Antibody Fv variants against a STAS domain protein

Target, a STAS domain-containing protein from Sphingomonadales: MADRLLVAPSTLTVRTVFTFANQILADIADSPSLELDLTECEELDLAALQVISAARSHAFDVGKTLTLSQPAQGALRSVLDRAGFTSDLSPADVDFWFHGEYPQ

Starting Fv, numbered sequentially along each chain: VH: QVQLVQSGPEVKKPGTSMKISCKASGFTSTNIDIQWVRQARGQRLEWIGWIDIGDGETNYAQKFQERVTITRDMSTSTAYMELSSLRSEDTAVYYCAAMELTYSGRLYWGQGTLVTVSS VL: DIQMTQSPSSLSASVGDRVTITCRASQSIIPILNWYQQKPGRAPKLLIYAASFLQSGVPSRFSGSGSGTDFTLTISSLQPEDFATYYCQQLYNNIYTFGQGTKLEIK

Backbone model:
């Protein structure tokens, strides 16, 4: 279990994503681990993937853990596929986005 | 095919206003932002602001806040950028650019509009 | 306000060289960061989006990396058509900020 849980809003697009990014940055600063719950997020775009990817890299750089509460599915999975994030997954990417199990 | 076409070059006197158009075509949705960026000779790119074509929401760089107005006409998919109280320092090439927000994040640029401010 | 500083401001290199250009944000934030190429008299061309993703139609010799405050554009084997000015650009809180540019010249 992560020390901190952050629930994403129903919409994460270029218009709304930076409020979420600021919450991630604050929670990473205050906790050794952060879990992102994207299960209620119904609308995502590339800006959301950019922010989550940057947050993943930031957490690694400061020695903290960032995880997803669920493997990517629904809207998140769809945007990952369309944006090309899933075309050449490393084992670490499969662990982060899919909890080690990338379904075909 | 996606295209941004800007209005032609302008020569203006200090203290007047200019207004440039940017017509977007070939987009499959109205989920796009039109951004305005300028570049004076030998200078960096400078962001001015953007408008959401769909709902008309705008955001302006603080430097331009008091002099810029960005508008749009949804029926023609055209954005307009007006800069008032022109000075010689406003001489630049003005670009519009569009980001399609839903899929690939593709960015499309207009051809640029030279605006020259001189007495 | 967040400032973007590129390094170096100019660079001379030869065809075939590996070239690295850096971009530093003045604050540690989670930005969307893009890289552009601009040739004289032309609009900028997007190369890299989201720090590391290659735009469609851009040669694979271009790559991007970095996070936090420090970002890098790399050209693995410089070609004649790569002599241009390169800009980083971030998007944060709906504000776009460009770096001052790096002019890449033929040696």

All structures and binding outcomes were computed predictions, not measurements.

1. Heavy-chain L101N with light-chain S28N/Y49W was predicted to be neutral. Framework W49 kept the tyrosine's contact with target L46 and also reached Q50 and F85, but N101 gave up the leucine's packing against target V14, and N28 only grazed the surface. Gain and loss may have cancelled. The starting Fv remained the baseline.

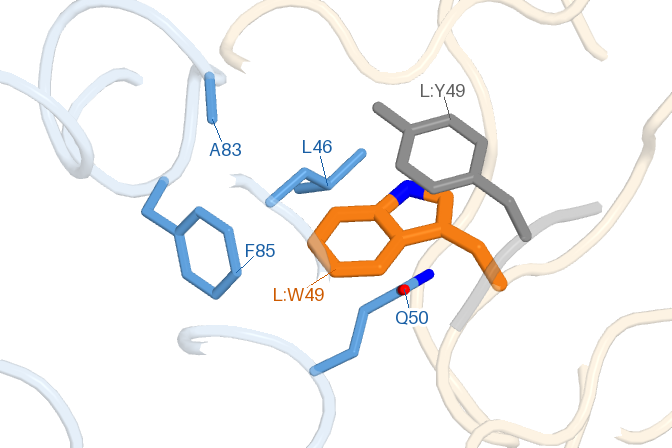
Light-chain Y49W with target L46, Q50, A83 and F85 (old side chain gray, new orange, target blue). The close-ups each come from a single predicted structure, whose polar contacts are dashed; only those that persist from model to model count as bonds in the text.

2. Light-chain Y49L/N94Y left the modelled interface about as good as before and was not kept. Leucine preserved the packing against target L46, suggesting that position 49 needed no ring. In CDR-L3, Y94 lay against target R15 and hydrogen-bonded to its backbone, while light-chain Y92 lost its bond to target N22.

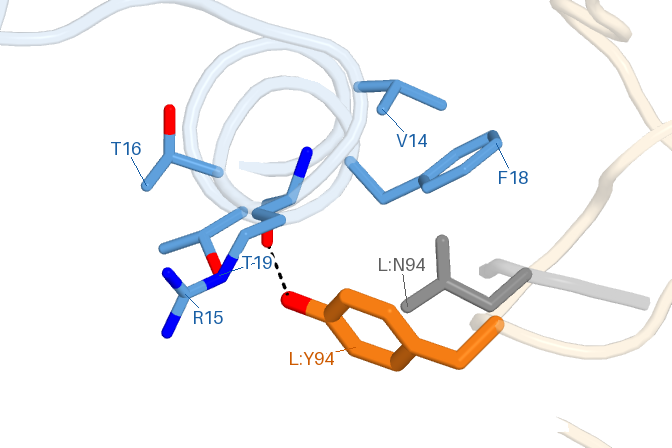
Light-chain N94Y with target V14, R15 and F18.

3. Light-chain I30F/F53H/L91S underperformed in silico. In the baseline, I30 of CDR-L1 nestled among target I24, L25, V51, A54 and A55, F53 met target F85, and L91 met target F18. The mutant could not be placed reliably, so crowding at 30 and lost hydrophobic packing at 53 and 91 were only possible explanations.

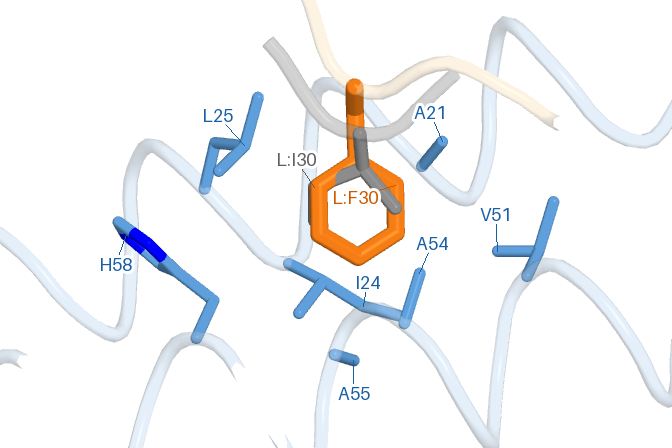
Light-chain I30F with target I24, L25, V51, A54 and A55.

4. Light-chain I30D/P31D/N93D was predicted to weaken binding and yielded no trustworthy complex. P31 and N93 had made only glancing contacts. Putting a charge into the hydrophobic patch occupied by I30 was the likeliest cost, though that change was not isolated.

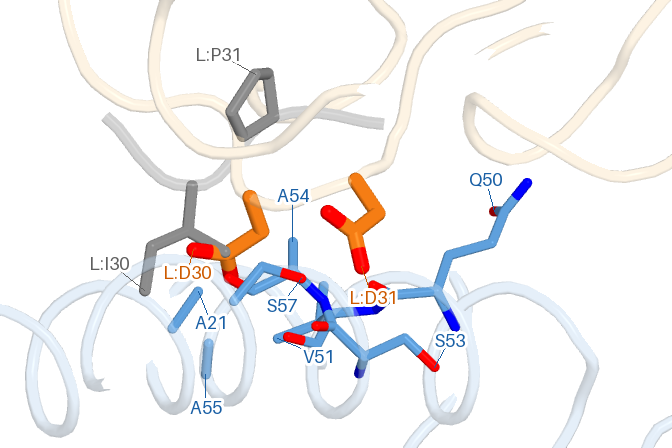
Light-chain I30D/P31D overlaid on the baseline pose, with target A21, Q50, V51 and A54.

5. Heavy-chain D52L with light-chain I30P was a poorer predicted binder, and its binding geometry was uncertain. Leucine could not supply the salt bridge from D52 in CDR-H2 to target R15, and proline probably filled the patch around target V51 less well than isoleucine.

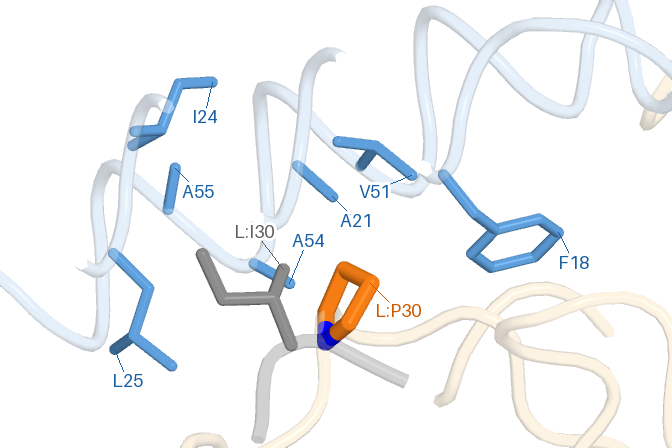
Light-chain I30P overlaid on the baseline pose, with target I24, L25, V51 and A54.

6. With heavy-chain L101E and light-chain P31I, the modelled interface improved. P31 had only brushed target A54; now the backbones of light-chain I31 and L33 hydrogen-bonded to target Q50. Light-chain I30 and F53 also reached target A21 and L46, respectively. E101 lost the packing against target V14, so replacing proline, which lacks a backbone NH, seemed the likelier source of the gain. Both changes entered the baseline.

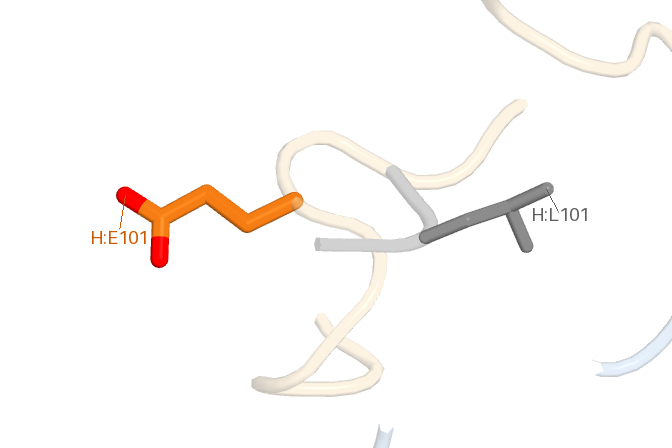
Heavy-chain L101E, with the previous binder overlaid on the new pose and no target residue near enough to draw.

7. Heavy-chain Y103F with light-chain I29P was predicted to be beneficial and became the baseline. In CDR-H3, F103 retained only target R82 from the tyrosine's contacts with D45, V79 and R82. P29 met target L25 and H58, as isoleucine had. Backbone bonding to target Q50 moved from light-chain I31 and L33 to A50, and light-chain Y49 bonded to the backbone of target A83. These exchanges did not clearly explain the gain.

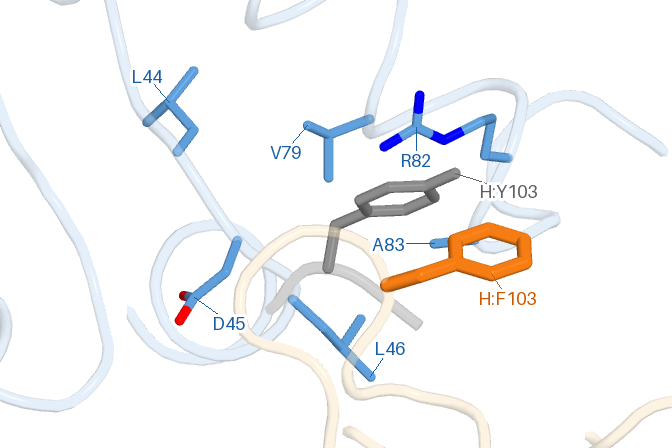
Heavy-chain Y103F with target D45, L46, V79, R82 and A83.

8. Heavy-chain M99L/E101L with light-chain I95L was predicted to strengthen binding and was carried forward. Restoring L101 removed an acid from beside target E43, plausibly relieving repulsion, and added packing against target R15. The pose shifted: heavy-chain D33 paired with R15 in place of heavy-chain D55 and E57, and heavy-chain F103 gained packing and a backbone hydrogen bond with target L46. Positions 99 and 95 made no stable target contact, so any contribution was presumably indirect.

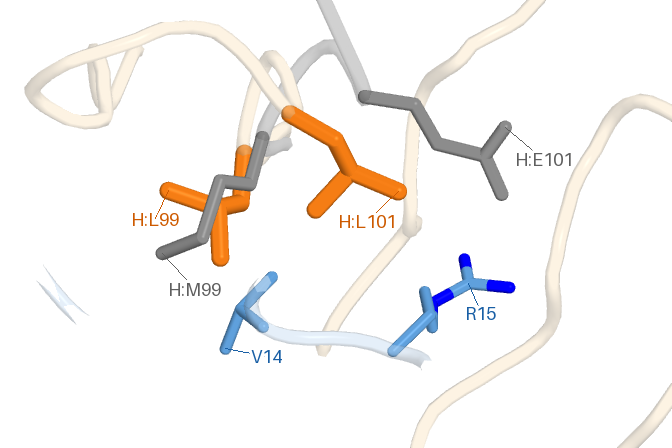
Heavy-chain M99L/E101L with target V14 and R15, the previous binder overlaid on the new pose.

9. Heavy-chain D33Q with light-chain L33N was predicted to be strongly deleterious. Neutral glutamine in CDR-H1 lost the salt bridge to target R15. Light-chain N33 lost the backbone bond to target Q50, although light-chain A51 gained one. That compensation pointed to the missing charge as the larger cost.

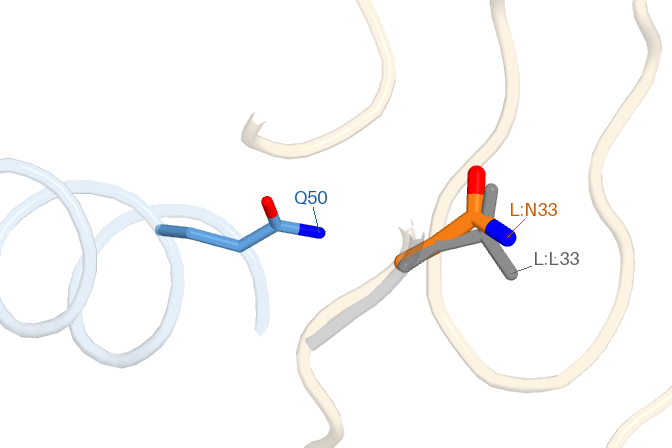
Light-chain L33N with target Q50.

10. Heavy-chain T30N/R106E with light-chain P29I underperformed the baseline in silico. Neither heavy-chain position steadily touched the target before or after, and I29 still met target L25 and H58. Light-chain S67 lost its hydrogen bond to target S57; otherwise the contacts offered little explanation.

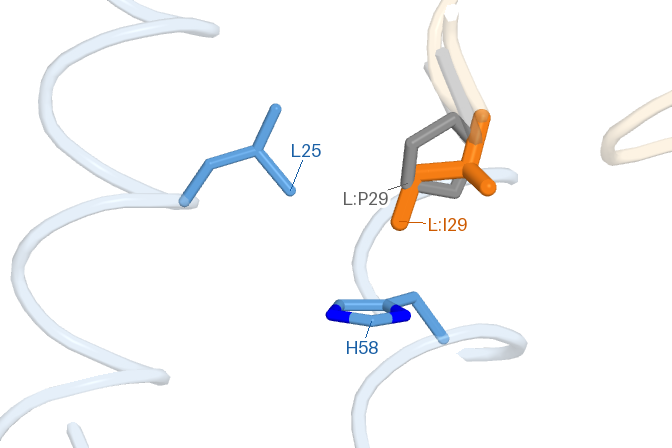
Light-chain P29I with target L25 and H58.

11. With heavy-chain F103I and light-chain F53I, the modelled interface deteriorated sharply. Both rings had covered target L46 and A83. I103 kept only target V79 and R82, losing the backbone bond to L46, while I53 met target F85 instead. The salt bridge from heavy-chain D33 to target R15 also disappeared. The smaller, branched side chains apparently could not cover the same surface.

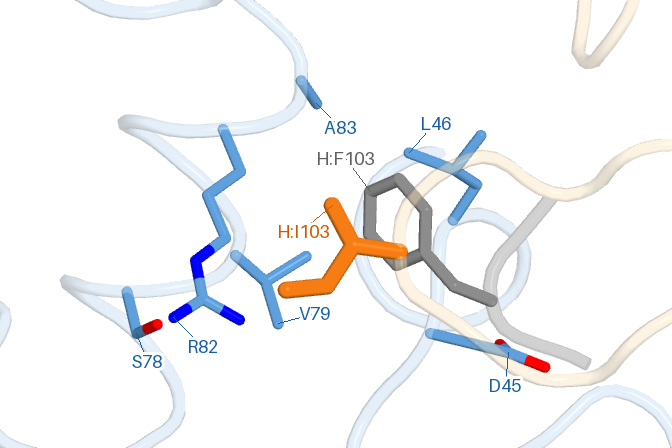
Heavy-chain F103I with target L46, V79, R82 and A83.

12. Heavy-chain D52W with light-chain S28H/I30W was a much poorer predicted binder. W30 touched target A21 and L25 but no longer V51, A54 or A55, suggesting it was too bulky to settle in. H28 made no lasting contact. W52 lay against target R15 without a salt bridge, and heavy-chain D33 lost its bridge too, although heavy-chain D55 and E57 formed new ones.

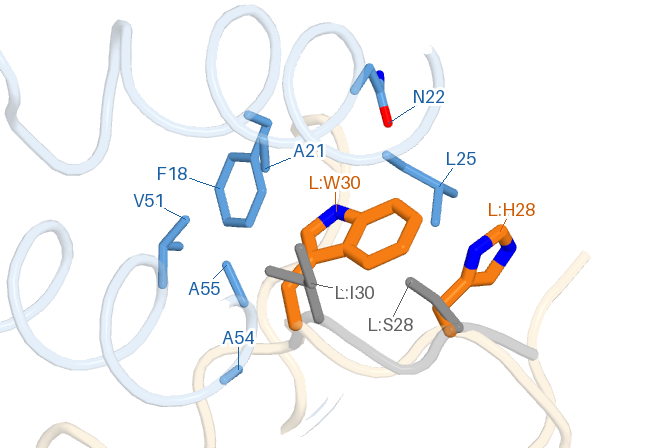
Light-chain S28H/I30W with target A21, L25, V51, A54 and A55.

13. Heavy-chain R106E with light-chain P29I was predicted to weaken binding, so the loss in mutant 10 did not require heavy-chain T30N. I29 kept target H58 but lost L25, and E106 again had no stable partner. Loop shape or altered charge might have mattered, but the changes remained unseparated.

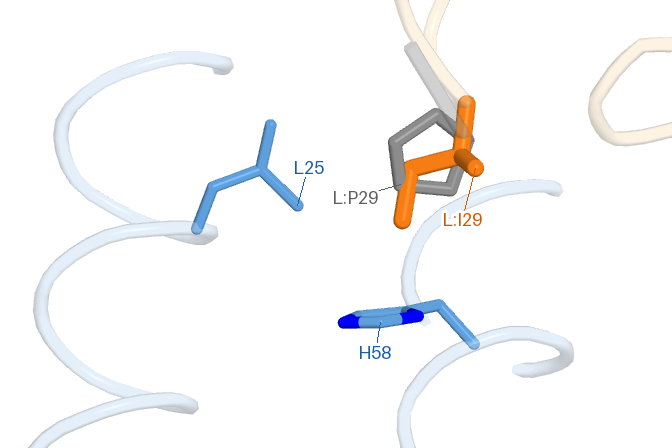
Light-chain P29I beside target L25 and H58.

14. Heavy-chain D33Q with light-chain A50N underperformed badly in silico. As in mutant 9, the salt bridge to target R15 vanished. In CDR-L2, N50 bonded to the backbone of target L46 but stopped packing against Q50, while heavy-chain F103 lost its own bond to L46. The repeated loss implicated D33Q, though it was never tested alone.

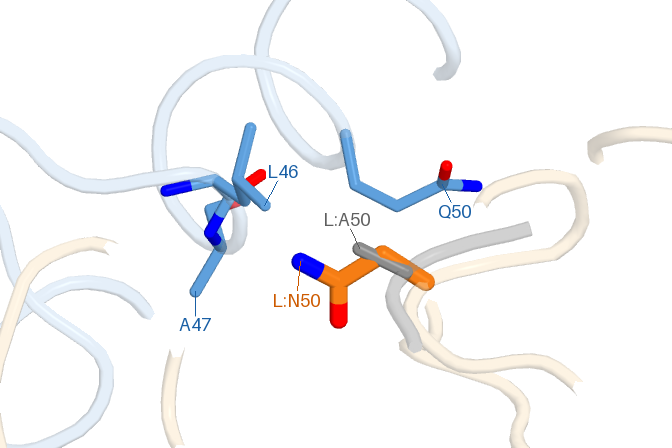
Light-chain A50N with target L46, A47 and Q50.

15. Heavy-chain F103Y with light-chain P29I, reversing mutant 7, was predicted to weaken binding greatly. I29 kept its neighbours, but Y103 lost all steady contact, and target R15 and F18 lost heavy-chain D33 and light-chain L91, respectively. Since other P29I mutants had suffered less, the added hydroxyl probably suited the largely nonpolar site around target L46 poorly in this pose.

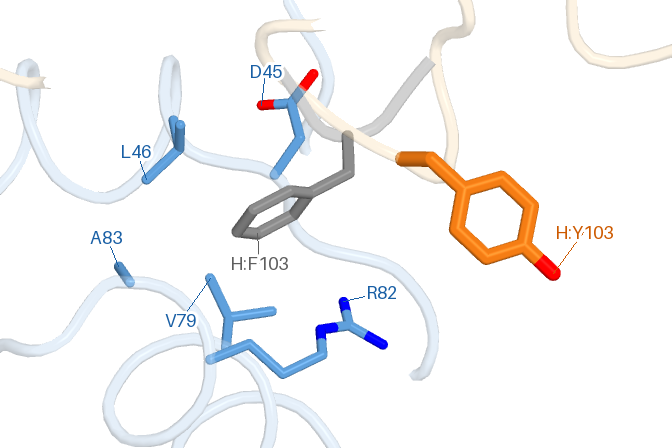
Heavy-chain F103Y with target D45, L46, V79, R82 and A83.

16. Light-chain I30F/I32Y/N94S was predicted to be highly deleterious, with no dependable placement on the target. I32 had fitted against target F18, A47, Q50 and V51, next to the I30 site, whereas N94 had been peripheral. Aromatic rings may have overfilled this snug region.

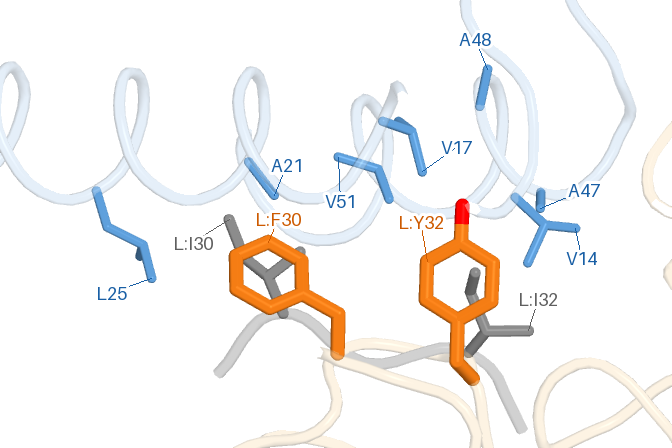
Light-chain I30F/I32Y with target A21, L25, A47 and V51.

Mutant 8 was the best overall, a far better predicted binder than the start, with a confidently modelled interface. It carried heavy-chain M99L/Y103F and light-chain I29P/P31I/I95L.

Final Fv: VH: QVQLVQSGPEVKKPGTSMKISCKASGFTSTNIDIQWVRQARGQRLEWIGWIDIGDGETNYAQKFQERVTITRDMSTSTAYMELSSLRSEDTAVYYCAALELTFSGRLYWGQGTLVTVSS VL: DIQMTQSPSSLSASVGDRVTITCRASQSPIIILNWYQQKPGRAPKLLIYAASFLQSGVPSRFSGSGSGTDFTLTISSLQPEDFATYYCQQLYNNLYTFGQGTKLEIK

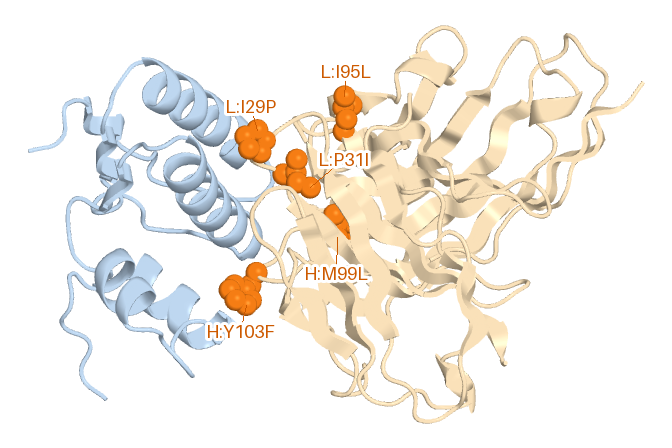
The final complex, with the target pale blue, the binder pale orange and side chains differing from the start as orange spheres.

Because changes always came in groups, individual preferences remained inferences. On the light chain, the predictions favored medium-sized aliphatic residues, I30 and I32, against the target's helical surface around F18, L25 and V51, with L91 and Y92 also covering target F18. They favored proline at 29, isoleucine over proline at 31, and a CDR-L1 backbone able to bond to target Q50. Around target L46, they favored a small light-chain A50 and phenylalanines at light-chain 53 and heavy-chain 103; light-chain 49 tolerated different hydrophobic residues. Target R15 was best served by acidic heavy-chain D33 and D52, with packing from heavy-chain W50 and L101.

The predictions argued against aromatic, acidic or proline residues at light-chain 30, against removing either of those acids or phenylalanines, and, more tentatively, against an acid at heavy-chain 101 near target E43.